# Fitting a Minibinder to an HNH Endonuclease

A surface that mixes hydrophobic, aromatic and charged groups poses a chemical problem: a binder must cover the nonpolar patches while compensating polar groups for the water they lose. This site on an HNH endonuclease from Odoribacteraceae presents that mixture across helices, strands and loops. Everything said here about binding comes from computed structures, with neither contacts nor outcomes measured.

Target sequence: MKILNTTPNGLLLFCPNCKAYHLEFGNLFFRFSEEEMKEFRKYISAIDGPKYEAINHEMPNRRKIFLRMPINGFHCTLNSTELKELQYLVNKTIKLPDIYNLSVFYKHDTCLN

Starting binder, 90 residues: MRVLSIAEHEAVGRAALREVGRDPDDYVIEVLGREPVGDEVIGLIRLLPKSDPDNPLHPDALNVEARPDSDDVTVYVFRTGELVREFRLR

This is the structural model for those sequences.
């Protein structure tokens, strides 16, 4: 297991043996193939939080942003703060310590699973 | 970019029930909100049997997406994630 990113409410991992991504965010958990993770990253990054707030302003629900689930007709809802956190979680590469950026023979990341 | 009113969402919900052979008066029609997709704004509607209106996972519950264009609305009706009907309203 390799940790790719963490946030207060989220964790993104990659399992080299499974060739799968594990995304935890709040109560949500997703297991993605590489292609699914690529498409999810693209989808999440393209979500326009301000547009959602504007078009859903009159709705009584407090979370105005509708995140599509893998099952058609199902959404979960996010507020703008949660959306920004999720966008950061899936689209920011964890910055490696400087020792990994030098011409040193750091051997490899360790997968614990 | 055409955006349906709440009343238009409710009318779509009733039409969707008739299309699948169900009586709209037996359902609670819940307008969930709107989802922008490209240059469209999709209406999101949930249809719950009045016999069990607090159970969104009821096997007879439906989820409806209304996709308006200039003069028409394309309506997709899902039951537990499965597309069971697609039709147009003018």
């Amino acid at each position: 297991m390799k940790i790719l990113n963490t946030t207060p409410n989220g964790l993104l991992l990659f399992c080299p043996n499974c060739k799968a991504y594990h995304l935890e965010f709040g109560n949500l958990f997703f297991r993605f193939s590489e292609e699914e993770m690529k498409e999810f990253r693209k989808y999440i990054s393209a979500i326009d939080g301000p547009k959602y707030e504007a078009i859903n302003h009159e709705m009584p629900n407090r979370r105005k942003i509708f995140l599509r689930m893998p099952i058609n007709g199902f959404h979960c809802t996010l507020n703008s703060t949660e959306l920004k956190e999720l966008q950061y979680l899936v689209n920011k590469t964890i910055k490696l310590p400087d020792i990994y950026n030098l011409s040193v023979f750091y051997k490899h990341d360790t997968c614990l699973n | 970019m055409r955006v349906l009113s709440i009343a238009e969402h409710e009318a779509v919900g009733r039409a969707a029930l008739r299309e699948v052979g169900r009586d709209p008066d037996d359902y609670v029609i819940e307008v969930l909100g709107r989802e922008p997709v490209g240059d469209e704004v999709i209406g999101l509607i949930r249809l719950l049997p009045k016999s069990d209106p607090d159970n969104p996972l009821h096997p007879d519950a439906l989820n409806v997406e209304a996709r308006p264009d200039s003069d028409d609305v394309t309506v997709y009706v899902f039951r537990t994630g499965e597309l069971v009907r697609e039709f147009r309203l003018r």

Each candidate was made from the template, the best design so far, and compared with it. Changes always refer to binder residues.

## The first strand and its surroundings

The first candidate carried Gly33Asp, in the binder's first strand, where glycine grazed target Asn56, Met59 and Phe66. It ranked much lower. No reliable bound arrangement emerged, suggesting that this spot could not accommodate the added bulk or charge.

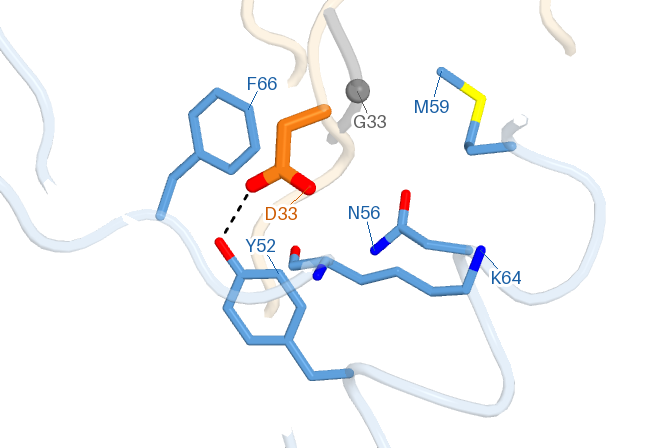
Gly33Asp near target Asn56, Met59 and Phe66, with the old side chain gray, the new one orange and target residues blue. Here and below, any dashes link polar atoms that lie close in one sampled model; a bond that most other predictions lack is treated as absent in the text.

Arg34Asp, Glu35Asp and Gly81Ala came together. Arg34 had formed a salt bridge with target Glu58, packed against Ile55 and hydrogen-bonded to its backbone; Glu35 had engaged target Tyr52, Arg68 and His75; Gly81 had only brushed a target loop. The predicted effect was strongly negative. Asp35 still paired with Arg68, but Asp34 kept only a backbone hydrogen bond to target Asn56. Reversing the charge near Glu58 was a plausible cause, though not isolated.

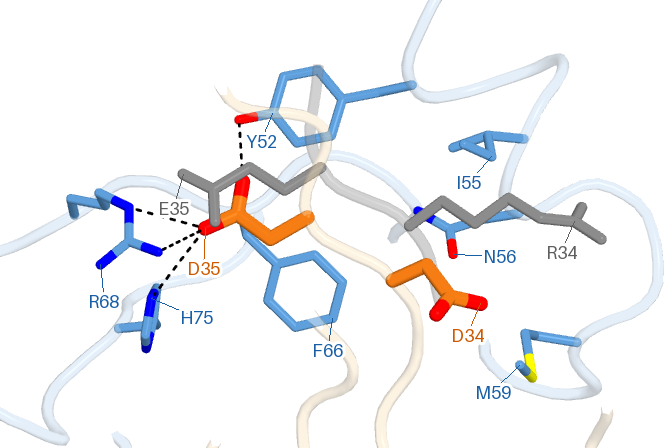
Arg34Asp and Glu35Asp with target Ile55, Asn56, Arg68 and His75.

Next came Val3Ile, Asn63Gln and Ala66Gly. Of the original residues, only Asn63, in the third strand, had a steady contact, with target Gly73. The modelled interaction got stronger, and this candidate became the template. The longer Gln63 also reached target Phe74, Ile3 grazed target Ile55, and binder Gly81 gained a backbone hydrogen bond to target Asn72. No single change could be credited.

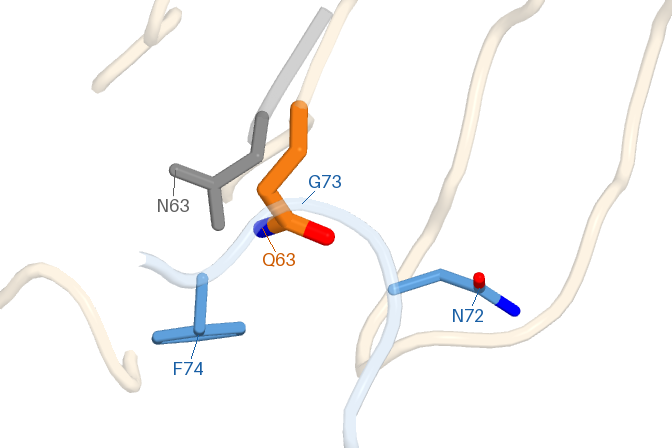
Asn63Gln beside target Asn72, Gly73 and Phe74.

Ile3Phe and Val41Ile altered two residues lying against target Ile55, while Glu35Phe replaced the partner of target Arg68 and His75. This candidate ranked far lower. Phe3 and Ile41 packed against Ile55, and Phe35 against target Tyr52, Phe66 and Arg68. The salt bridge and the hydrogen bond to His75 were gone, and the packing apparently did not compensate.

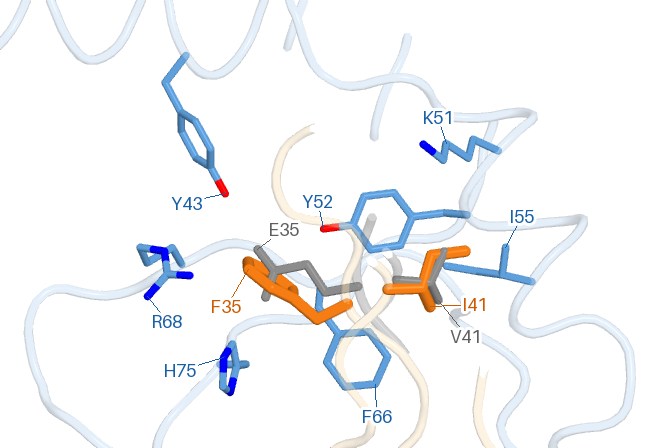
Glu35Phe and Val41Ile with target Tyr52, Ile55, Phe66 and Arg68.

Pro36Thr replaced a first-strand residue resting on the target's helical Lys51, Tyr52 and Ile55. The predicted effect was neutral. Threonine, which has the backbone NH that proline lacks, made a backbone hydrogen bond to Tyr52. Lost packing on target Tyr52 and Phe74 may have offset it.

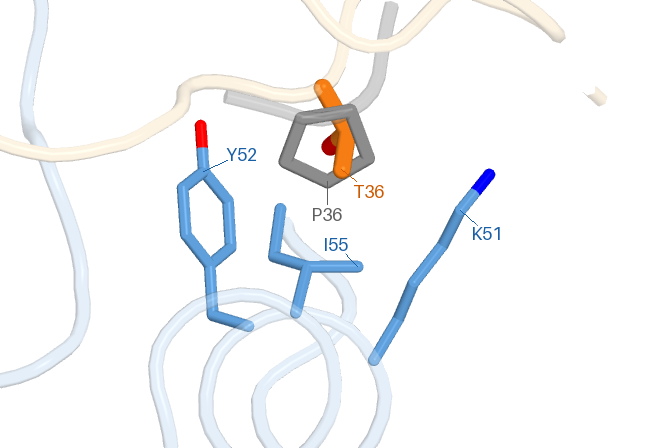
Pro36Thr against target Lys51, Tyr52 and Ile55.

## Facing the target's helical region

Arg34Pro removed the side chain that engaged target Ile55 and Glu58, at a position whose backbone bonded to target Asn56. The candidate ranked much lower and had no dependable docked structure. Proline cannot donate a backbone hydrogen bond and fits strands poorly, so it probably disturbed the main chain as well as removing the charge.

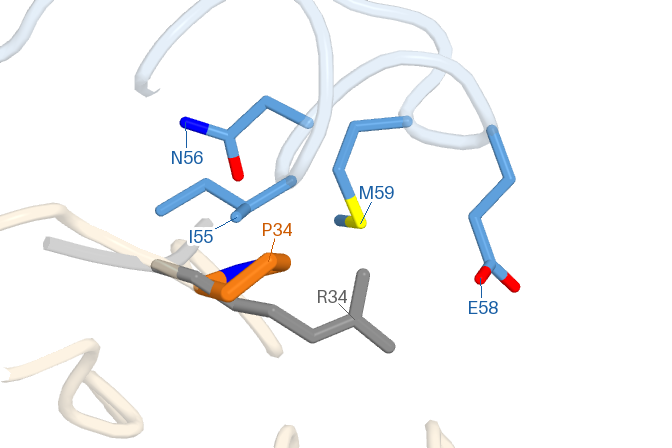
Arg34Pro laid onto the earlier design's pose, beside target Ile55, Asn56 and Glu58.

Another candidate combined Leu32Trp, Arg34Leu and Gln63His, whose original residues touched target Phe66, the Ile55–Glu58 stretch, and Gly73 and Phe74, respectively. The modelled interaction got weaker. Trp32 added contacts with target Asn61 and His75, and Leu34 packed on Ile55 and Met59. However, the salt bridge vanished, His63 missed Phe74, and binder Ile6 left target Glu58 and Met59. Any of these losses might have contributed.

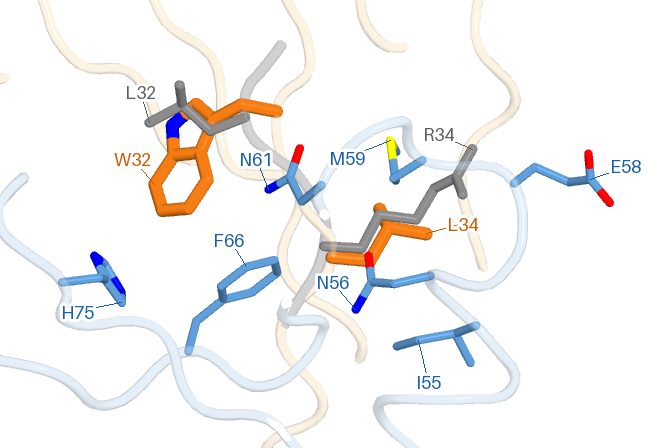
Arg34Leu and Leu32Trp with target Ile55, Glu58, Met59, Asn61 and Phe66.

Arg34Asn exchanged the same arginine, the partner of target Ile55 and Glu58, for a short neutral amide. The predicted effect was negative. Asparagine preserved the Ile55 contacts and added a hydrogen bond to target Asn56, but lost the salt bridge, while binder Ile6 slipped off Glu58. This pointed to arginine's charge and reach as the missing qualities.

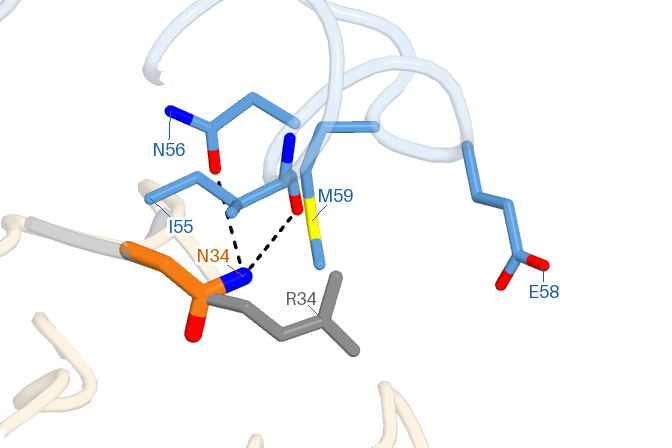
Arg34Asn near target Ile55, Asn56 and Glu58.

Pro36Leu revisited the proline lying on target Lys51, Tyr52 and Ile55. It ranked higher and became the template. Leucine packed on Lys51 and Tyr52 and made a backbone hydrogen bond to Tyr52, although the binder's packing on target Phe74 was lost. Threonine had made that bond without benefit, so the difference probably lay in leucine's larger nonpolar surface, suited to an aromatic ring and lysine's hydrocarbon stem.

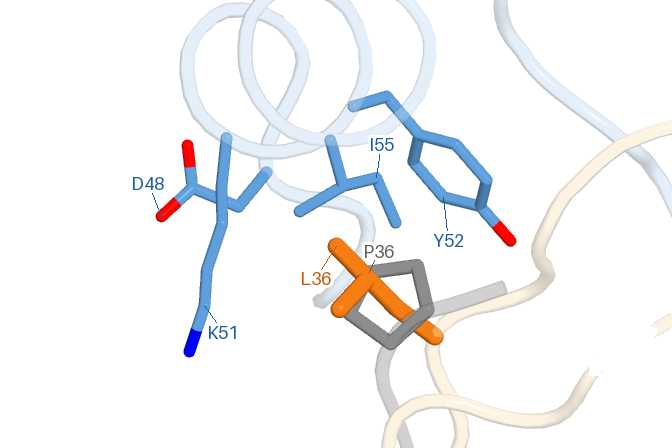
Pro36Leu with target Asp48, Lys51, Tyr52 and Ile55.

## The rim and outlying positions

Val41Ala shortened a second-strand residue that only skimmed target Ile55. The ranking hardly moved. Alanine still grazed Ile55, and although binder Arg34 stopped packing there, the contact seemed marginal.

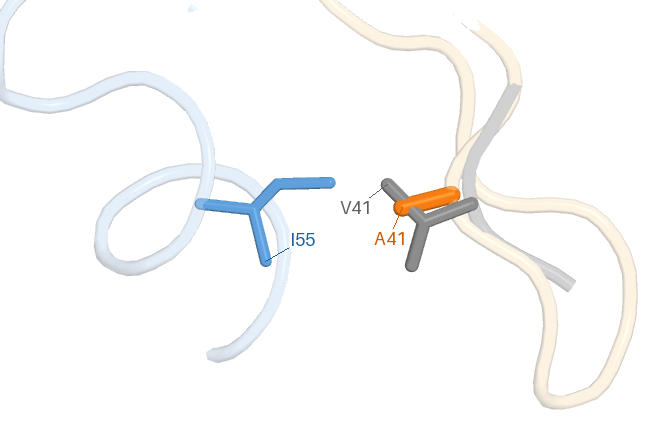
Val41Ala beside target Ile55.

Asp25Ala, Glu30Lys and Tyr76Arg replaced residues without lasting target contacts. The predicted effect was neutral. The new residues also stayed clear, while binder Leu32 regained packing on target Phe66. Extra positive charge away from the interface appeared to matter little.

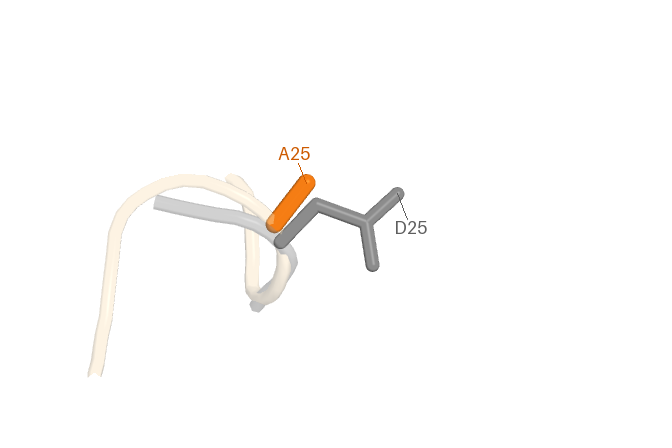
Asp25Ala, with the old binder laid onto the new pose and no target residue close enough to draw.

## Facing the target's strands, and the supporting scaffold

Glu35Ile replaced the carboxylate that paired with target Arg68 and hydrogen-bonded to His75. The modelled interaction got weaker. Isoleucine packed on target Tyr52, Phe66 and Arg68 but could make neither polar bond. As a lone change, it suggested that this pocket preferred an acid despite its aromatic lining.

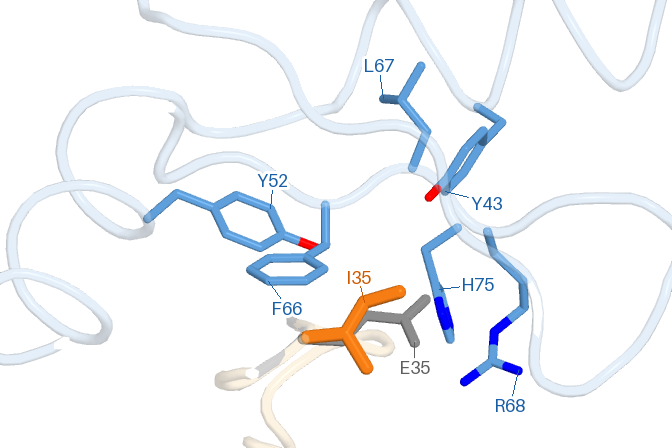
Glu35Ile among target Tyr52, Phe66, Arg68 and His75.

Ala7Pro and Ser51Thr, at binder positions without steady contacts, accompanied Val41Ala at the fringe of target Ile55. The candidate ranked level with the template. Pro7 and Thr51 made no firm contacts and Ala41 again skimmed Ile55, consistent with tolerant positions.

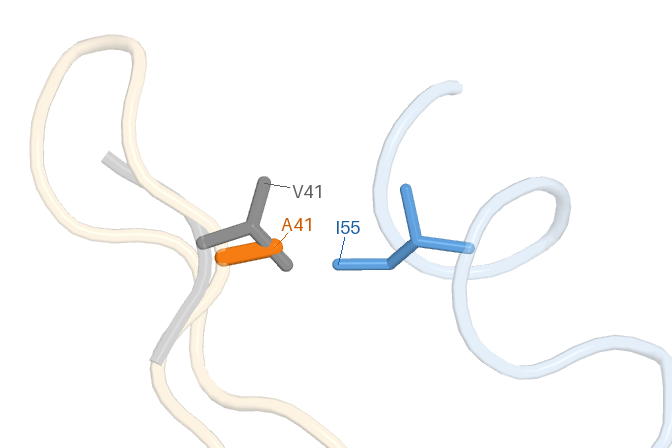
Val41Ala next to target Ile55.

Ile45Val trimmed a second-strand residue with no stable target contact. The modelled interaction was essentially unchanged. Valine made none either, and presumably suited the strand equally well.

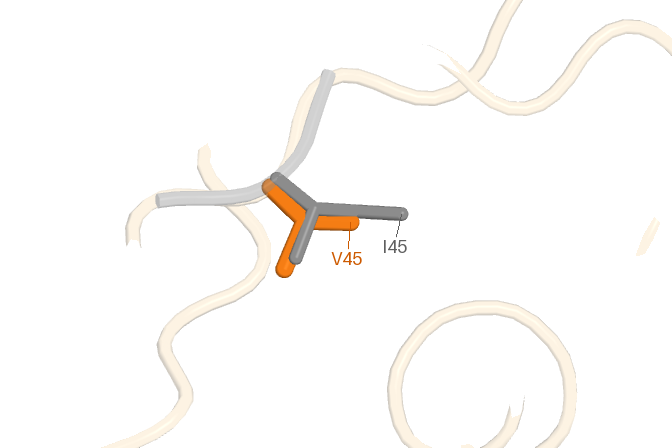
Ile45Val, with no target residue near enough to draw.

Val31Phe, Glu35His and Glu65Trp altered a residue grazing target Met59 and both glutamates paired with target Arg68. The predicted effect was strongly negative. Phe31 packed on Met59, Trp65 on target Asn72, and His35 hydrogen-bonded to target Tyr52 and the Phe66 backbone. Arg68 had lost both salt bridges, a likely cost, although the added bulk could also have mattered.

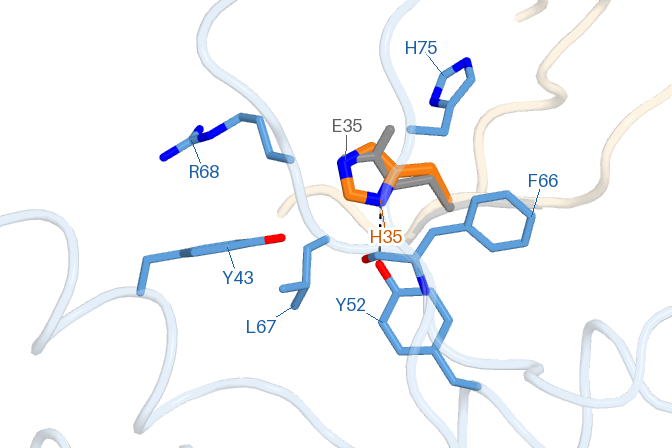
Glu35His with target Tyr52, Phe66, Arg68 and His75.

## Around target Asn56 and Met59

Gly33Ser put a small side chain where glycine lightly touched target Asn56, Met59 and Phe66. It ranked lower. Serine hydrogen-bonded to Asn56 and packed on Phe66, while binder Ile6 lost target Glu58. The new contacts did not explain the decline; perhaps even serine crowded the strand or restricted its backbone.

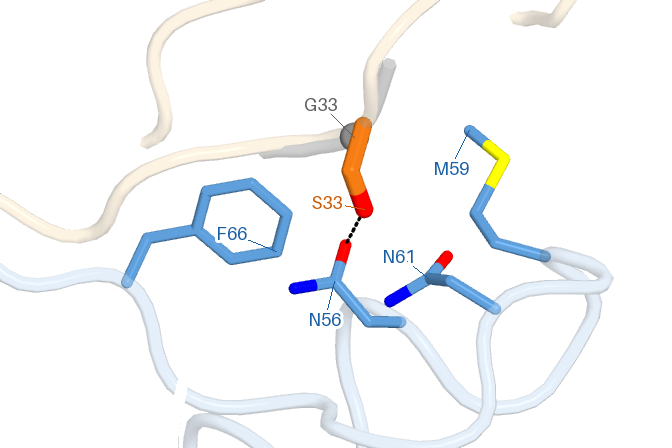
Gly33Ser near target Asn56, Met59 and Phe66.

Arg34Val placed a strand-favoring residue where arginine had engaged target Ile55 and Glu58. The modelled interaction got weaker. Valine retained the Ile55 packing and the backbone bond to target Asn56, but lost the salt bridge and the bond to Ile55's backbone. Binder Ile6 again left Glu58. As with asparagine, missing charge and reach were the likely reason.

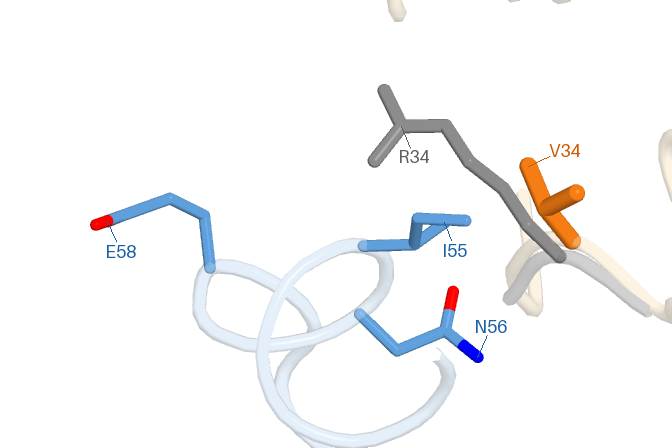
Arg34Val with target Ile55, Asn56 and Glu58.

Gly33Gln, Leu36Met and Gln63Arg changed residues beside target Phe66, Lys51 and Tyr52, and Gly73, respectively. This candidate ranked far lower. Met36 kept leucine's contacts and added target Ile55, and Arg63 stayed on Gly73. Gln33 packed on Phe66, while binder Leu44 lost both Phe66 and target His75. Glutamine may have wedged the surfaces apart, though its effect was not isolated.

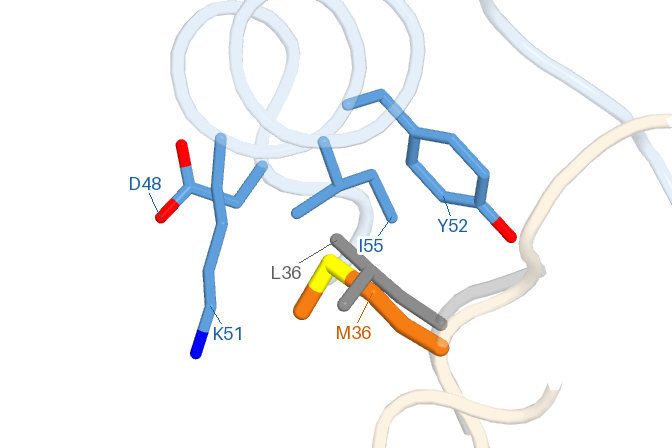
Leu36Met against target Lys51, Tyr52 and Ile55.

Ile6Arg, Gly33Lys and Gln63Arg introduced positive charges where the binder had met target Glu58 and Met59, Phe66, and Gly73, respectively. The predicted effect was strongly negative, and no trustworthy complex was obtained. Lys33 was a reasonable suspect given the other results at that position, but the arginines could not be excluded.

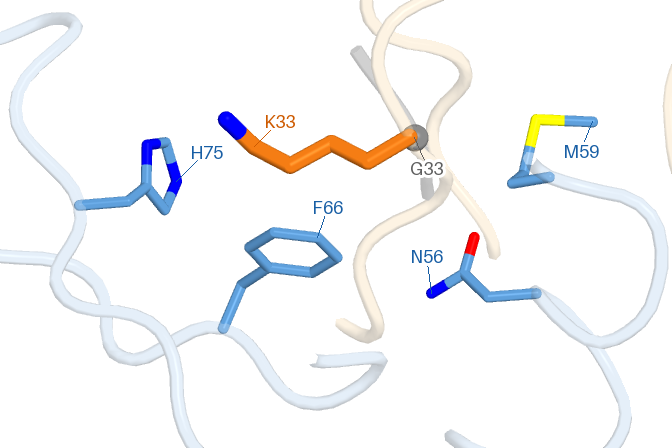
Gly33Lys near target Asn56, Met59, Phe66 and His75.

## What the site asks of a binder

The best design carried Val3Ile, Pro36Leu, Asn63Gln and Ala66Gly. It ranked far higher than the starting binder, with a confidently predicted interface.

Final sequence: MRILSIAEHEAVGRAALREVGRDPDDYVIEVLGRELVGDEVIGLIRLLPKSDPDNPLHPDALQVEGRPDSDDVTVYVFRTGELVREFRLR

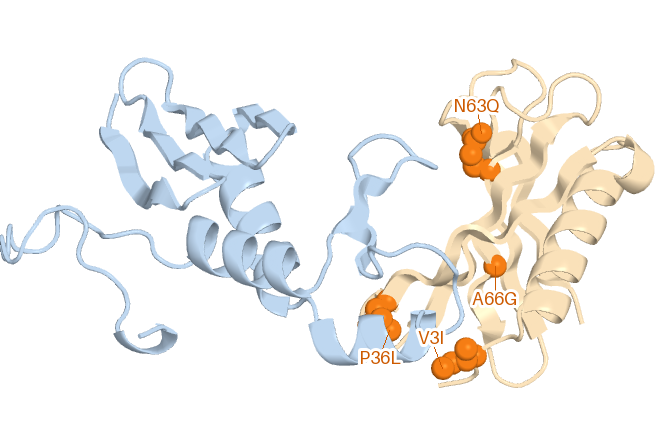
The final complex, with the target pale blue, the binder pale orange and side chains that differ from the start as orange spheres.

The predictions favored an interface centered on binder positions 33 to 36: glycine at 33, close to target Asn56 and Phe66; arginine at 34, reaching target Glu58 and Ile55 with its backbone bonded to Asn56; glutamate at 35, for target Arg68 and His75; and leucine at 36, offering nonpolar packing on target Lys51 and Tyr52 plus a backbone hydrogen bond.

Supporting contacts, none tested alone, came from binder Ile6 on target Glu58 and Met59, Leu44 on target Phe66 and His75, Glu65 with target Arg68, Gln63 on target Gly73, and Phe78 and Gly81 at target Asn72. Position 41 tolerated alanine, and changes to the outlying positions tried on their own made little difference.

The predictions argued against any side chain at 33, proline at 34, and trading the salt bridges at 34 or 35 for extra packing or neutral hydrogen bonds.